A nanobody against the DUF5675 domain-containing protein of Termititenax aidoneus

The starting design is a nanobody (VHH) set against a DUF5675 domain-containing protein from Termititenax aidoneus. All structures here are computed, and every effect on binding is a prediction drawn from them, not a measurement.

Target sequence: MTHFIYNGLPQPQYKIPTTRGKFKVFRDDGTLDFMVEAISGGAGKGALPSGEYIARGFYDTDDPAMSRYGIGFFIRLEPQFETDRTDLLIHLDGGKLGGLGCICLLPQDAPTNIDEVNRTMDRLGNIMVASLDGVRLTVA

Starting nanobody: QVQLQESGGGLVQAGGSLRLSCAVSGIAVSDYRLYWYRQAPGKQRELVAIILSLGRPYYADSAKGRFTISRDNTKNTVYLQMDNLKPEDTAVYYCNADNLEDDYWGQGTQVTVSS

In silico complex, binder last:
């Protein structure tokens, strides 16, 4: 099955726990399909805890925190462990506001490259629509 | 009272085309994710296409390049244009509308593709 891995490195310049690194997408045979720069934390309750999640659904949005060029989306995350964290998402980074402890995707040159933003949305949209039971995400 | 009514099914030769319509009342189609599913005899229902609330479409592999989902917000109607039809496309096609709270289904329309 397709699966996701987020490998974030601590960013000690932030007061709130924050990680930055790669959001990686693997095919069912274990080969890398693609990856996107991502950040988790920066505001709110901090970076997603390490652990296993189920990524489920694919939703468009015009929320400026999750949109660029009128292109916005999120995927819901269901932790597979006990936590008080709620409303957890993978979403596109909309710029200055950032996500509240979600995985915020930063496609390459997103501030100036609408094609890369579109490609990122379409790659994830096709995966999530094909994955009725959700996609496993490991936050390392 | 929300109603989704499919139409446009029928018998067509392989290689032909059909356009399915789903007339919606009781909700605005622009507020929902809109789907076409199909179910062949003895098989499980499968996704064919989705159009998201802001208009971006996605397709199952079996439909890519041959089928097009669209909508007309003024007529409150969802469409599935099916081109280059094959016998394996024979199924009952269902229109579905959902959001985070609601999930509405039509009754289905039969598509039969002869060789």
């Amino acid at each position: 099955m397709t699966h996701f891995i987020y490998n974030g490195l601590p960013q000690p310049q932030y007061k709130i726990p924050t990680t930055r690194g790669k959001f990686k997408v693997f095919r069912d045979d274990g080969t890398l399909d693609f990856m996107v720069e991502a950040i988790s934390g920066g505001a709110g309750k901090g970076a997603l805890p390490s652990g296993e999640y189920i990524a489920r659904g694919f939703y468009d949005t015009d929320d400026p925190a999750m949109s660029r060029y009128g292109i916005g989306f999120f995927i819901r995350l269901e932790p597979q462990f006990e936590t008080d964290r709620t409303d957890l998402l993978i979403h596109l980074d909309g710029g200055k506001l950032g996500g509240l402890g979600c995985i915020c995707l930063l496609p390459q040159d997103a501030p100036t490259n609408i094609d890369e933003v579109n490609r990122t949305m379409d790659r994830l949209g096709n995966i999530m629509v094909a994955s009725l039971d959700g996609v496993r995400l490991t936050v390392a | 009272q929300v109603q989704l009514q499919e139409s446009g099914g029928g018998l067509v030769q392989a290689g032909g085309s059909l356009r399915l319509s789903c007339a919606v009342s009781g909700i605005a189609v622009s507020d929902y994710r809109l789907y076409w599913y199909r179910q062949a005899p003895g098989k499980q229902r499968e996704l064919v296409a989705i159009i998201l609330s802001l208009g971006r479409p996605y397709y199952a592999d079996s439909a890519k390049g041959r089928f097009t989902i669209s909508r007309d917000n003024t007529k409150n109607t969802v469409y599935l244009q099916m081109d280059n039809l094959k016998p394996e496309d024979t199924a009952v096609y269902y229109c579905n509308a959902d959001n985070l709270e609601d999930d509405y289904w039509g009754q289905g329309t039969q598509v039969t593709v002869s060789s």

Residues are numbered sequentially along each chain, not by an antibody scheme. The nanobody sits across a target loop, running from F58 to D62, and a helical stretch that includes N118 to V129. CDR2 supplies most of the contacts. On the loop, binder L52 lies against target F58 and D60, while binder S53 and L54 hydrogen-bond to D60. On the helix, binder R56 and Y58 both engage target D122, and binder I50 rests on target V129. Binder R33 in CDR1 and L100 in CDR3 both lean on target Y59.

Each candidate is made from, and compared with, the best design so far, called the parent sequence.

1. If R33→Q is introduced, the predicted verdict for binding is improvement. The CDR1 arginine hydrogen-bonds to the backbone of target F58 and lies against Y59. Glutamine keeps both interactions and adds a hydrogen bond to the backbone of target D60, while binder L100 gains contact with target F74. An amide can both donate and accept hydrogen bonds, which probably suits this exposed stretch of main chain. Q33 is carried forward.

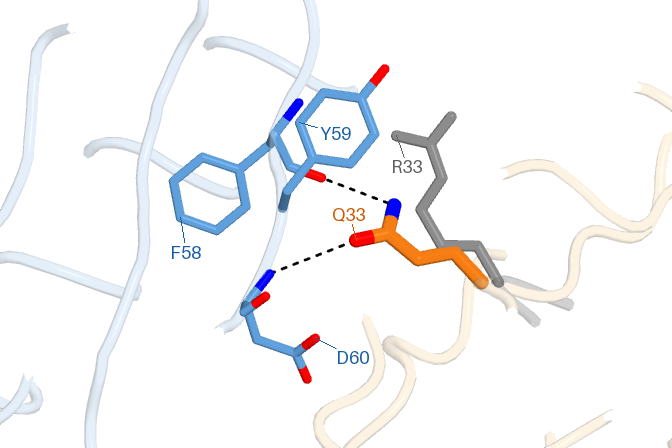
R33→Q beside target F58, Y59 and D60, with the old side chain in gray, the new one in orange and the target's residues in blue. Only one of the repeated predictions is pictured each time, with dashes for its possible hydrogen bonds; a bond that most other predictions lack is treated as absent in the text.

2. Once R56→E is in the sequence, affinity is expected to be far lower. In the parent sequence, this CDR2 arginine hydrogen-bonds to target N118, lies along M121 and forms a salt bridge with D122. With glutamate, the nanobody cannot be placed reliably on the target. The likely cause is that reversing the charge turns attraction to D122 into repulsion. The parent sequence keeps R56.

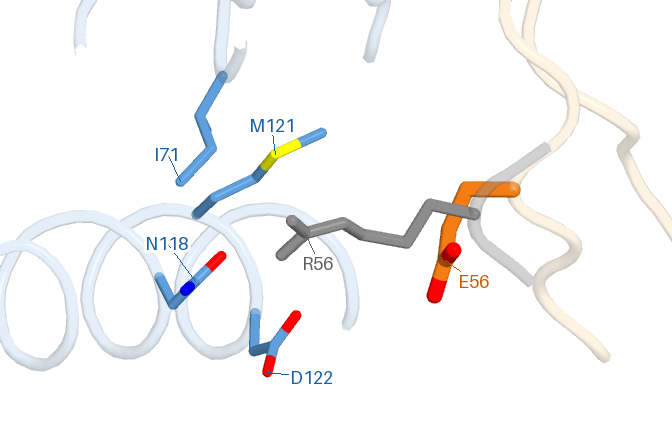
R56→E with target I71, N118, M121 and D122.

3. With L52→V + L54→I + R56→Q, the modelled hold of the binder on the target loosens sharply. The original CDR2 leucines cover target F58, D60 and T61, and the arginine pairs with target D122. No dependable arrangement emerges for the candidate. Valine and isoleucine branch close to the backbone and may fit the loop differently, and glutamine cannot form a salt bridge, but the effects cannot be separated. None of the mutations is kept.

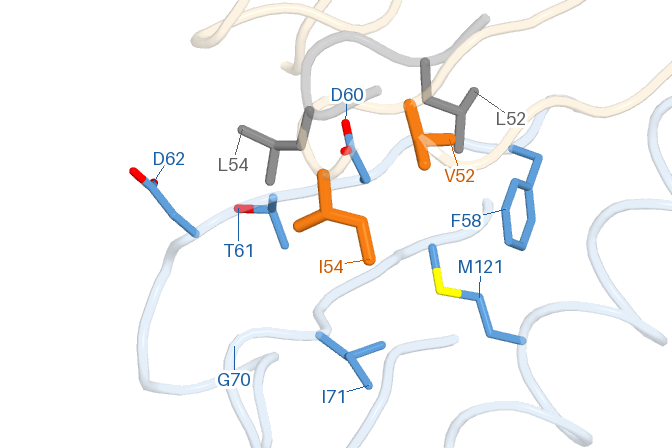
L54→I and L52→V near target F58, D60, T61 and D62.

4. For binding to the target, Q33→G is predicted to be very harmful. Glutamine reaches from CDR1 to the backbone of target F58 and D60 and rests against Y59, whereas glycine makes no lasting contact. Removing the side chain presumably leaves this part of the target loop without a partner, and it may also make CDR1 more flexible. Q33 stays.

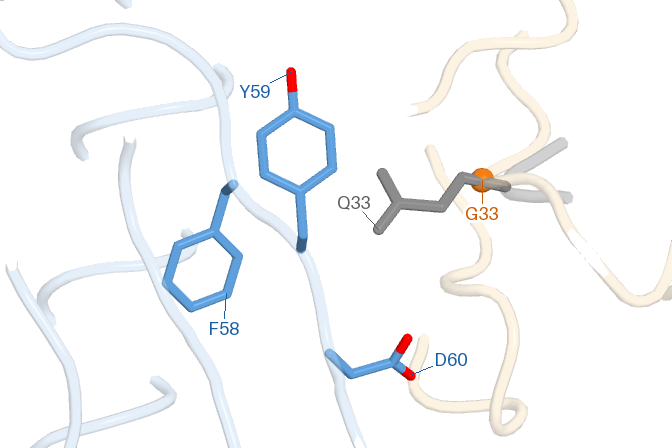
Q33→G with target F58, Y59 and D60.

5. After Q33→F + L52→V + G55→V, the binder is expected to bind much more loosely. In the parent sequence, Q33 bonds to the target loop's backbone, L52 lies on target F58 and D60, and G55 in CDR2 only grazes D60. The candidate's position is too uncertain for new contacts to be read. Phenylalanine lacks the amide's hydrogen-bonding groups, and the valines shorten one side chain and add bulk where there was none. Any of these could contribute, and the candidate is set aside.

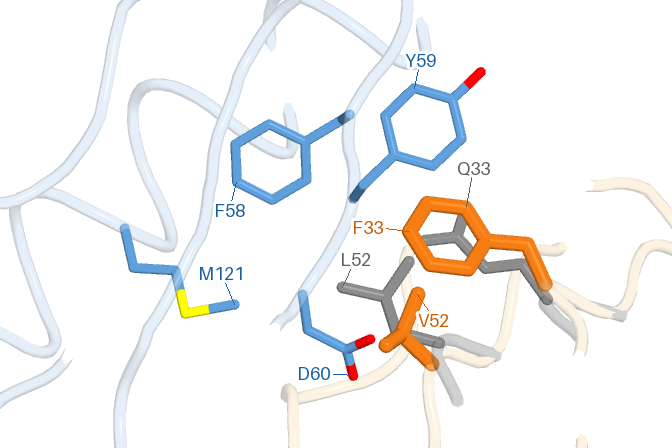
Q33→F and L52→V, laid onto the parent sequence's pose, near target F58, Y59, D60 and M121.

6. If D98→E is introduced, computed binding improves. The CDR3 aspartate only brushes target Y59, but glutamate both hydrogen-bonds to that tyrosine and packs against it. Since the charge is unchanged, the gain is plausibly a matter of reach, with an extra methylene bringing the carboxylate within bonding distance. E98 joins Q33 in the parent sequence.

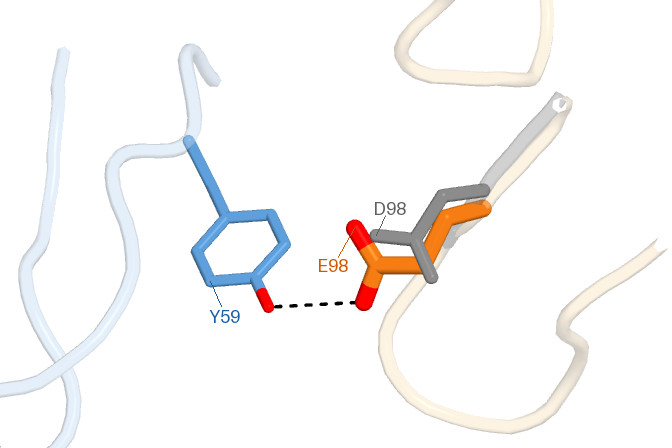
D98→E beside target Y59.

7. Once L34→N is in the sequence, predicted affinity is essentially unchanged. Although this CDR1 position is next to binder Q33, neither leucine nor asparagine makes sustained contact with the target. That may explain why exchanging a hydrophobic side chain for a polar one matters so little here, though it says nothing about the stability of the nanobody's fold. L34 is retained.

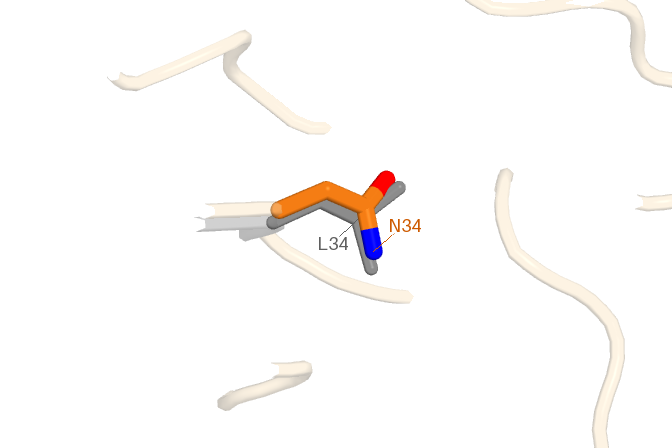
L34→N, with no target residue close enough to be drawn.

8. With L54→D, the binder's predicted hold on the target loosens greatly. The CDR2 leucine hydrogen-bonds through its backbone to target D60 and lies against D60 and T61. The aspartate candidate yields no trustworthy model of the complex. It gives up nonpolar surface and would bring a negative charge close to target D60 and D62, so poorer packing and repulsion are both reasonable explanations. L54 stays.

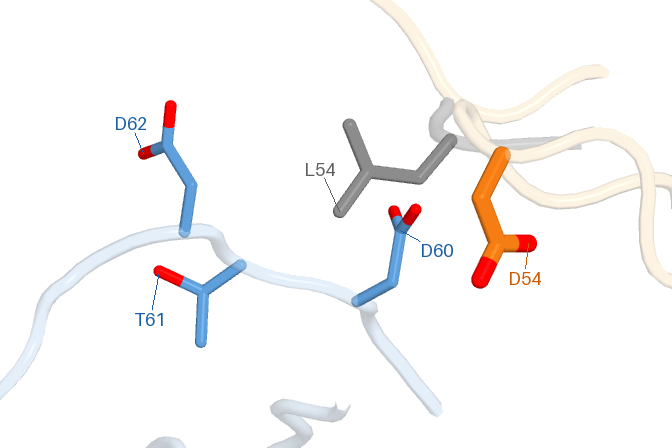
L54→D with target D60, T61 and D62.

9. For binding to the target, R56→T is computed to be strongly detrimental. The arginine's contacts with target N118, M121 and D122 disappear, and threonine makes only glancing contact with target D60. Binder Y58 also loses its hydrogen bond and packing with target D122. Because a neutral replacement is costly too, repulsion alone is unlikely to explain the glutamate result. The site appears to need arginine's length and positive charge, and R56 remains.

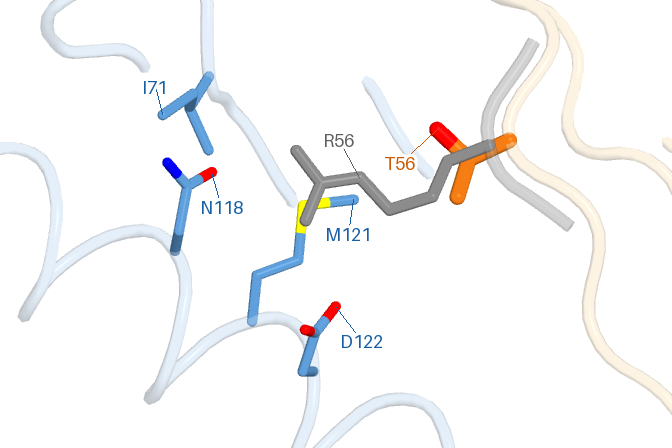
R56→T with target I71, N118, M121 and D122.

10. After L52→Y + S53→G + G55→S, the binder is predicted to bind far more weakly. These CDR2 positions all border target D60: L52 lies against it and target F58, S53 bonds to it through both backbone and side chain, and G55 just meets it. Where the candidate sits is unresolved. Tyrosine may be too large, glycine removes a bonding hydroxyl, and serine may constrain the turn, but no single cause is isolated. The parent sequence stands.

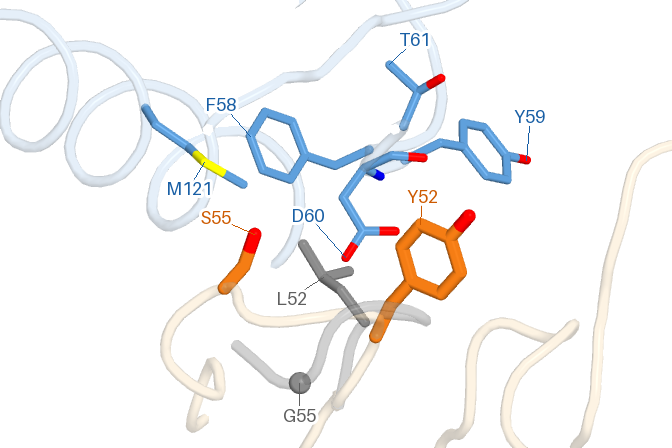
L52→Y and G55→S, laid onto the parent sequence's pose, near target F58, Y59, D60 and T61.

11. If L52→M + L54→H + R56→D is introduced, the predicted verdict is severe impairment. The parent's leucines cover the target loop and its arginine holds the helix, while the candidate has no well-defined binding position. Aspartate would face target D122 with a like charge, and the earlier single mutations of binder R56 suggest that this could suffice. Methionine and histidine therefore cannot be judged individually. Nothing is carried forward.

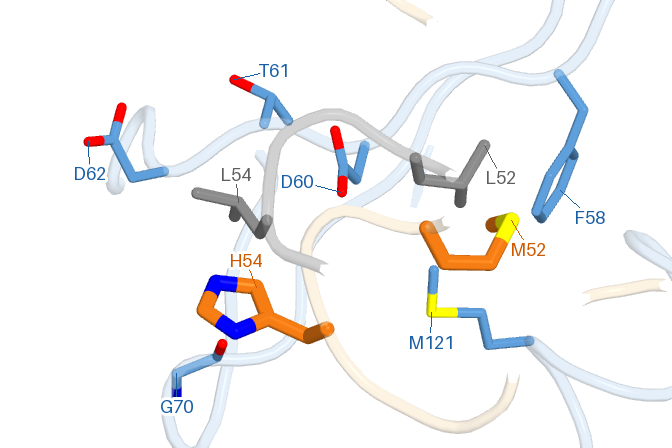
L52→M and L54→H, laid onto the parent sequence's pose, near target F58, D60, T61 and D62.

12. Once R56→N + E98→L + L100→Y is in the sequence, computed affinity is much lower. Asparagine hydrogen-bonds to target D60 in place of arginine's contacts with the helix, and binder Y58 again lets go of target D122. In CDR3, leucine does not maintain glutamate's contact with target Y59. Binder L100 had touched target Y59, F74 and R76, but tyrosine keeps only R76. The interface thins in several places, so the loss cannot be assigned to one mutation, and all are dropped.

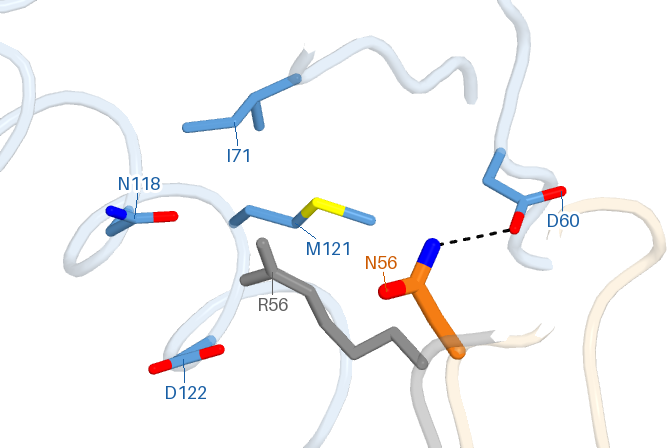
R56→N with target D60, I71, N118, M121 and D122.

13. With Q33→M, the modelled hold on the target slackens markedly. Methionine still lies against target Y59, but glutamine's hydrogen bond to the backbone of target F58 is gone, and binder E98 no longer packs against Y59. Since the side chains are similar in size, filling the space seems insufficient. Arginine and glutamine both offer a hydrogen-bond donor here, which the glycine, phenylalanine and methionine replacements lack. Q33 is kept.

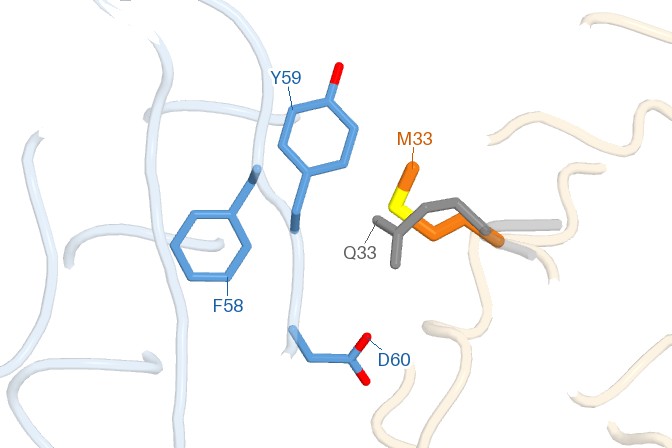
Q33→M with target F58, Y59 and D60.

14. For binding to the target, I50→K + S53→R + D102→G is predicted to be beneficial. In CDR2, I50 by now only skims target F58 and V129, whereas lysine hydrogen-bonds to the F58 backbone and lies against V129. R53 keeps serine's backbone hydrogen bond to target D60 and replaces the hydroxyl's bond with salt bridges to D60 and D62. Binder Y58 shifts its hydrogen bond from target D122 to the backbone of M121. Position 102 in CDR3 has no persistent target contact before or after. Added positive charge plausibly complements the acidic loop, although the credit belongs to the set as a whole, which enters the parent sequence.

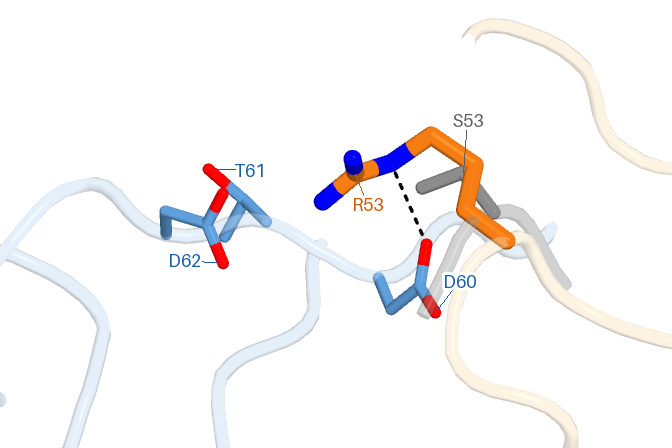
S53→R with target D60, T61 and D62.

15. After D31→K, the binder is expected to bind about as before. Neither aspartate nor lysine at this CDR1 position settles against the target. The result suggests that making the nanobody more positive is not enough in itself, and that a charge needs a partner within reach. D31 is retained.

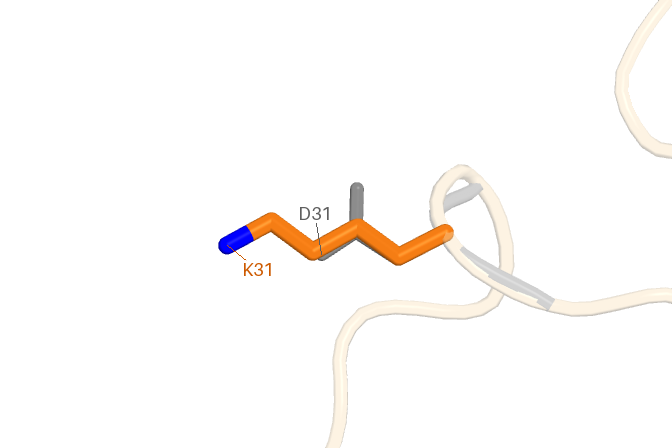
D31→K, with no target residue near enough to be shown.

The best design overall is candidate 14, which carries R33→Q + I50→K + S53→R + D98→E + D102→G. Its predicted binding is far better than that of the starting design, and its interface is modelled with confidence.

Final nanobody: QVQLQESGGGLVQAGGSLRLSCAVSGIAVSDYQLYWYRQAPGKQRELVAKILRLGRPYYADSAKGRFTISRDNTKNTVYLQMDNLKPEDTAVYYCNAENLEGDYWGQGTQVTVSS

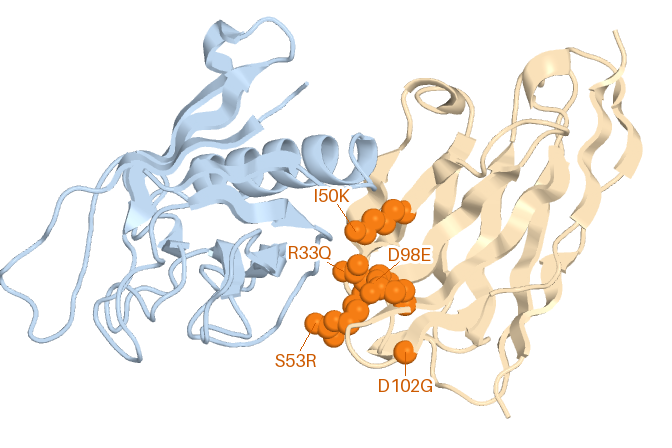
The whole final complex, with the target in pale blue, the binder in pale orange and the side chains that differ from the start as orange spheres.

Against this target, the predictions favor a binder that holds the loop and the helix together. At the loop, they favor polar side chains that reach the target's backbone, as binder Q33 and K50 do, and a positive residue such as binder R53 beside target D60 and D62, though K50 and R53 are supported only as part of a set. Binder L52 and L54 supply nonpolar packing alongside. Target Y59 is suited by the longer acid at binder position 98, with binder L100 spanning target Y59, F74 and R76. At the helix, the favored residue is arginine at binder position 56, paired with target D122. Binder Y58 lays its aromatic ring along the same surface, and framework L47 covers target V129 and L132, although neither is tested by mutation.

The predictions disfavor acidic residues at binder positions 54 and 56, shorter neutral replacements for R56, and side chains at position 33 that cannot donate a hydrogen bond. They show little to gain from the mutations tried at binder positions 31 and 34, which do not engage the target.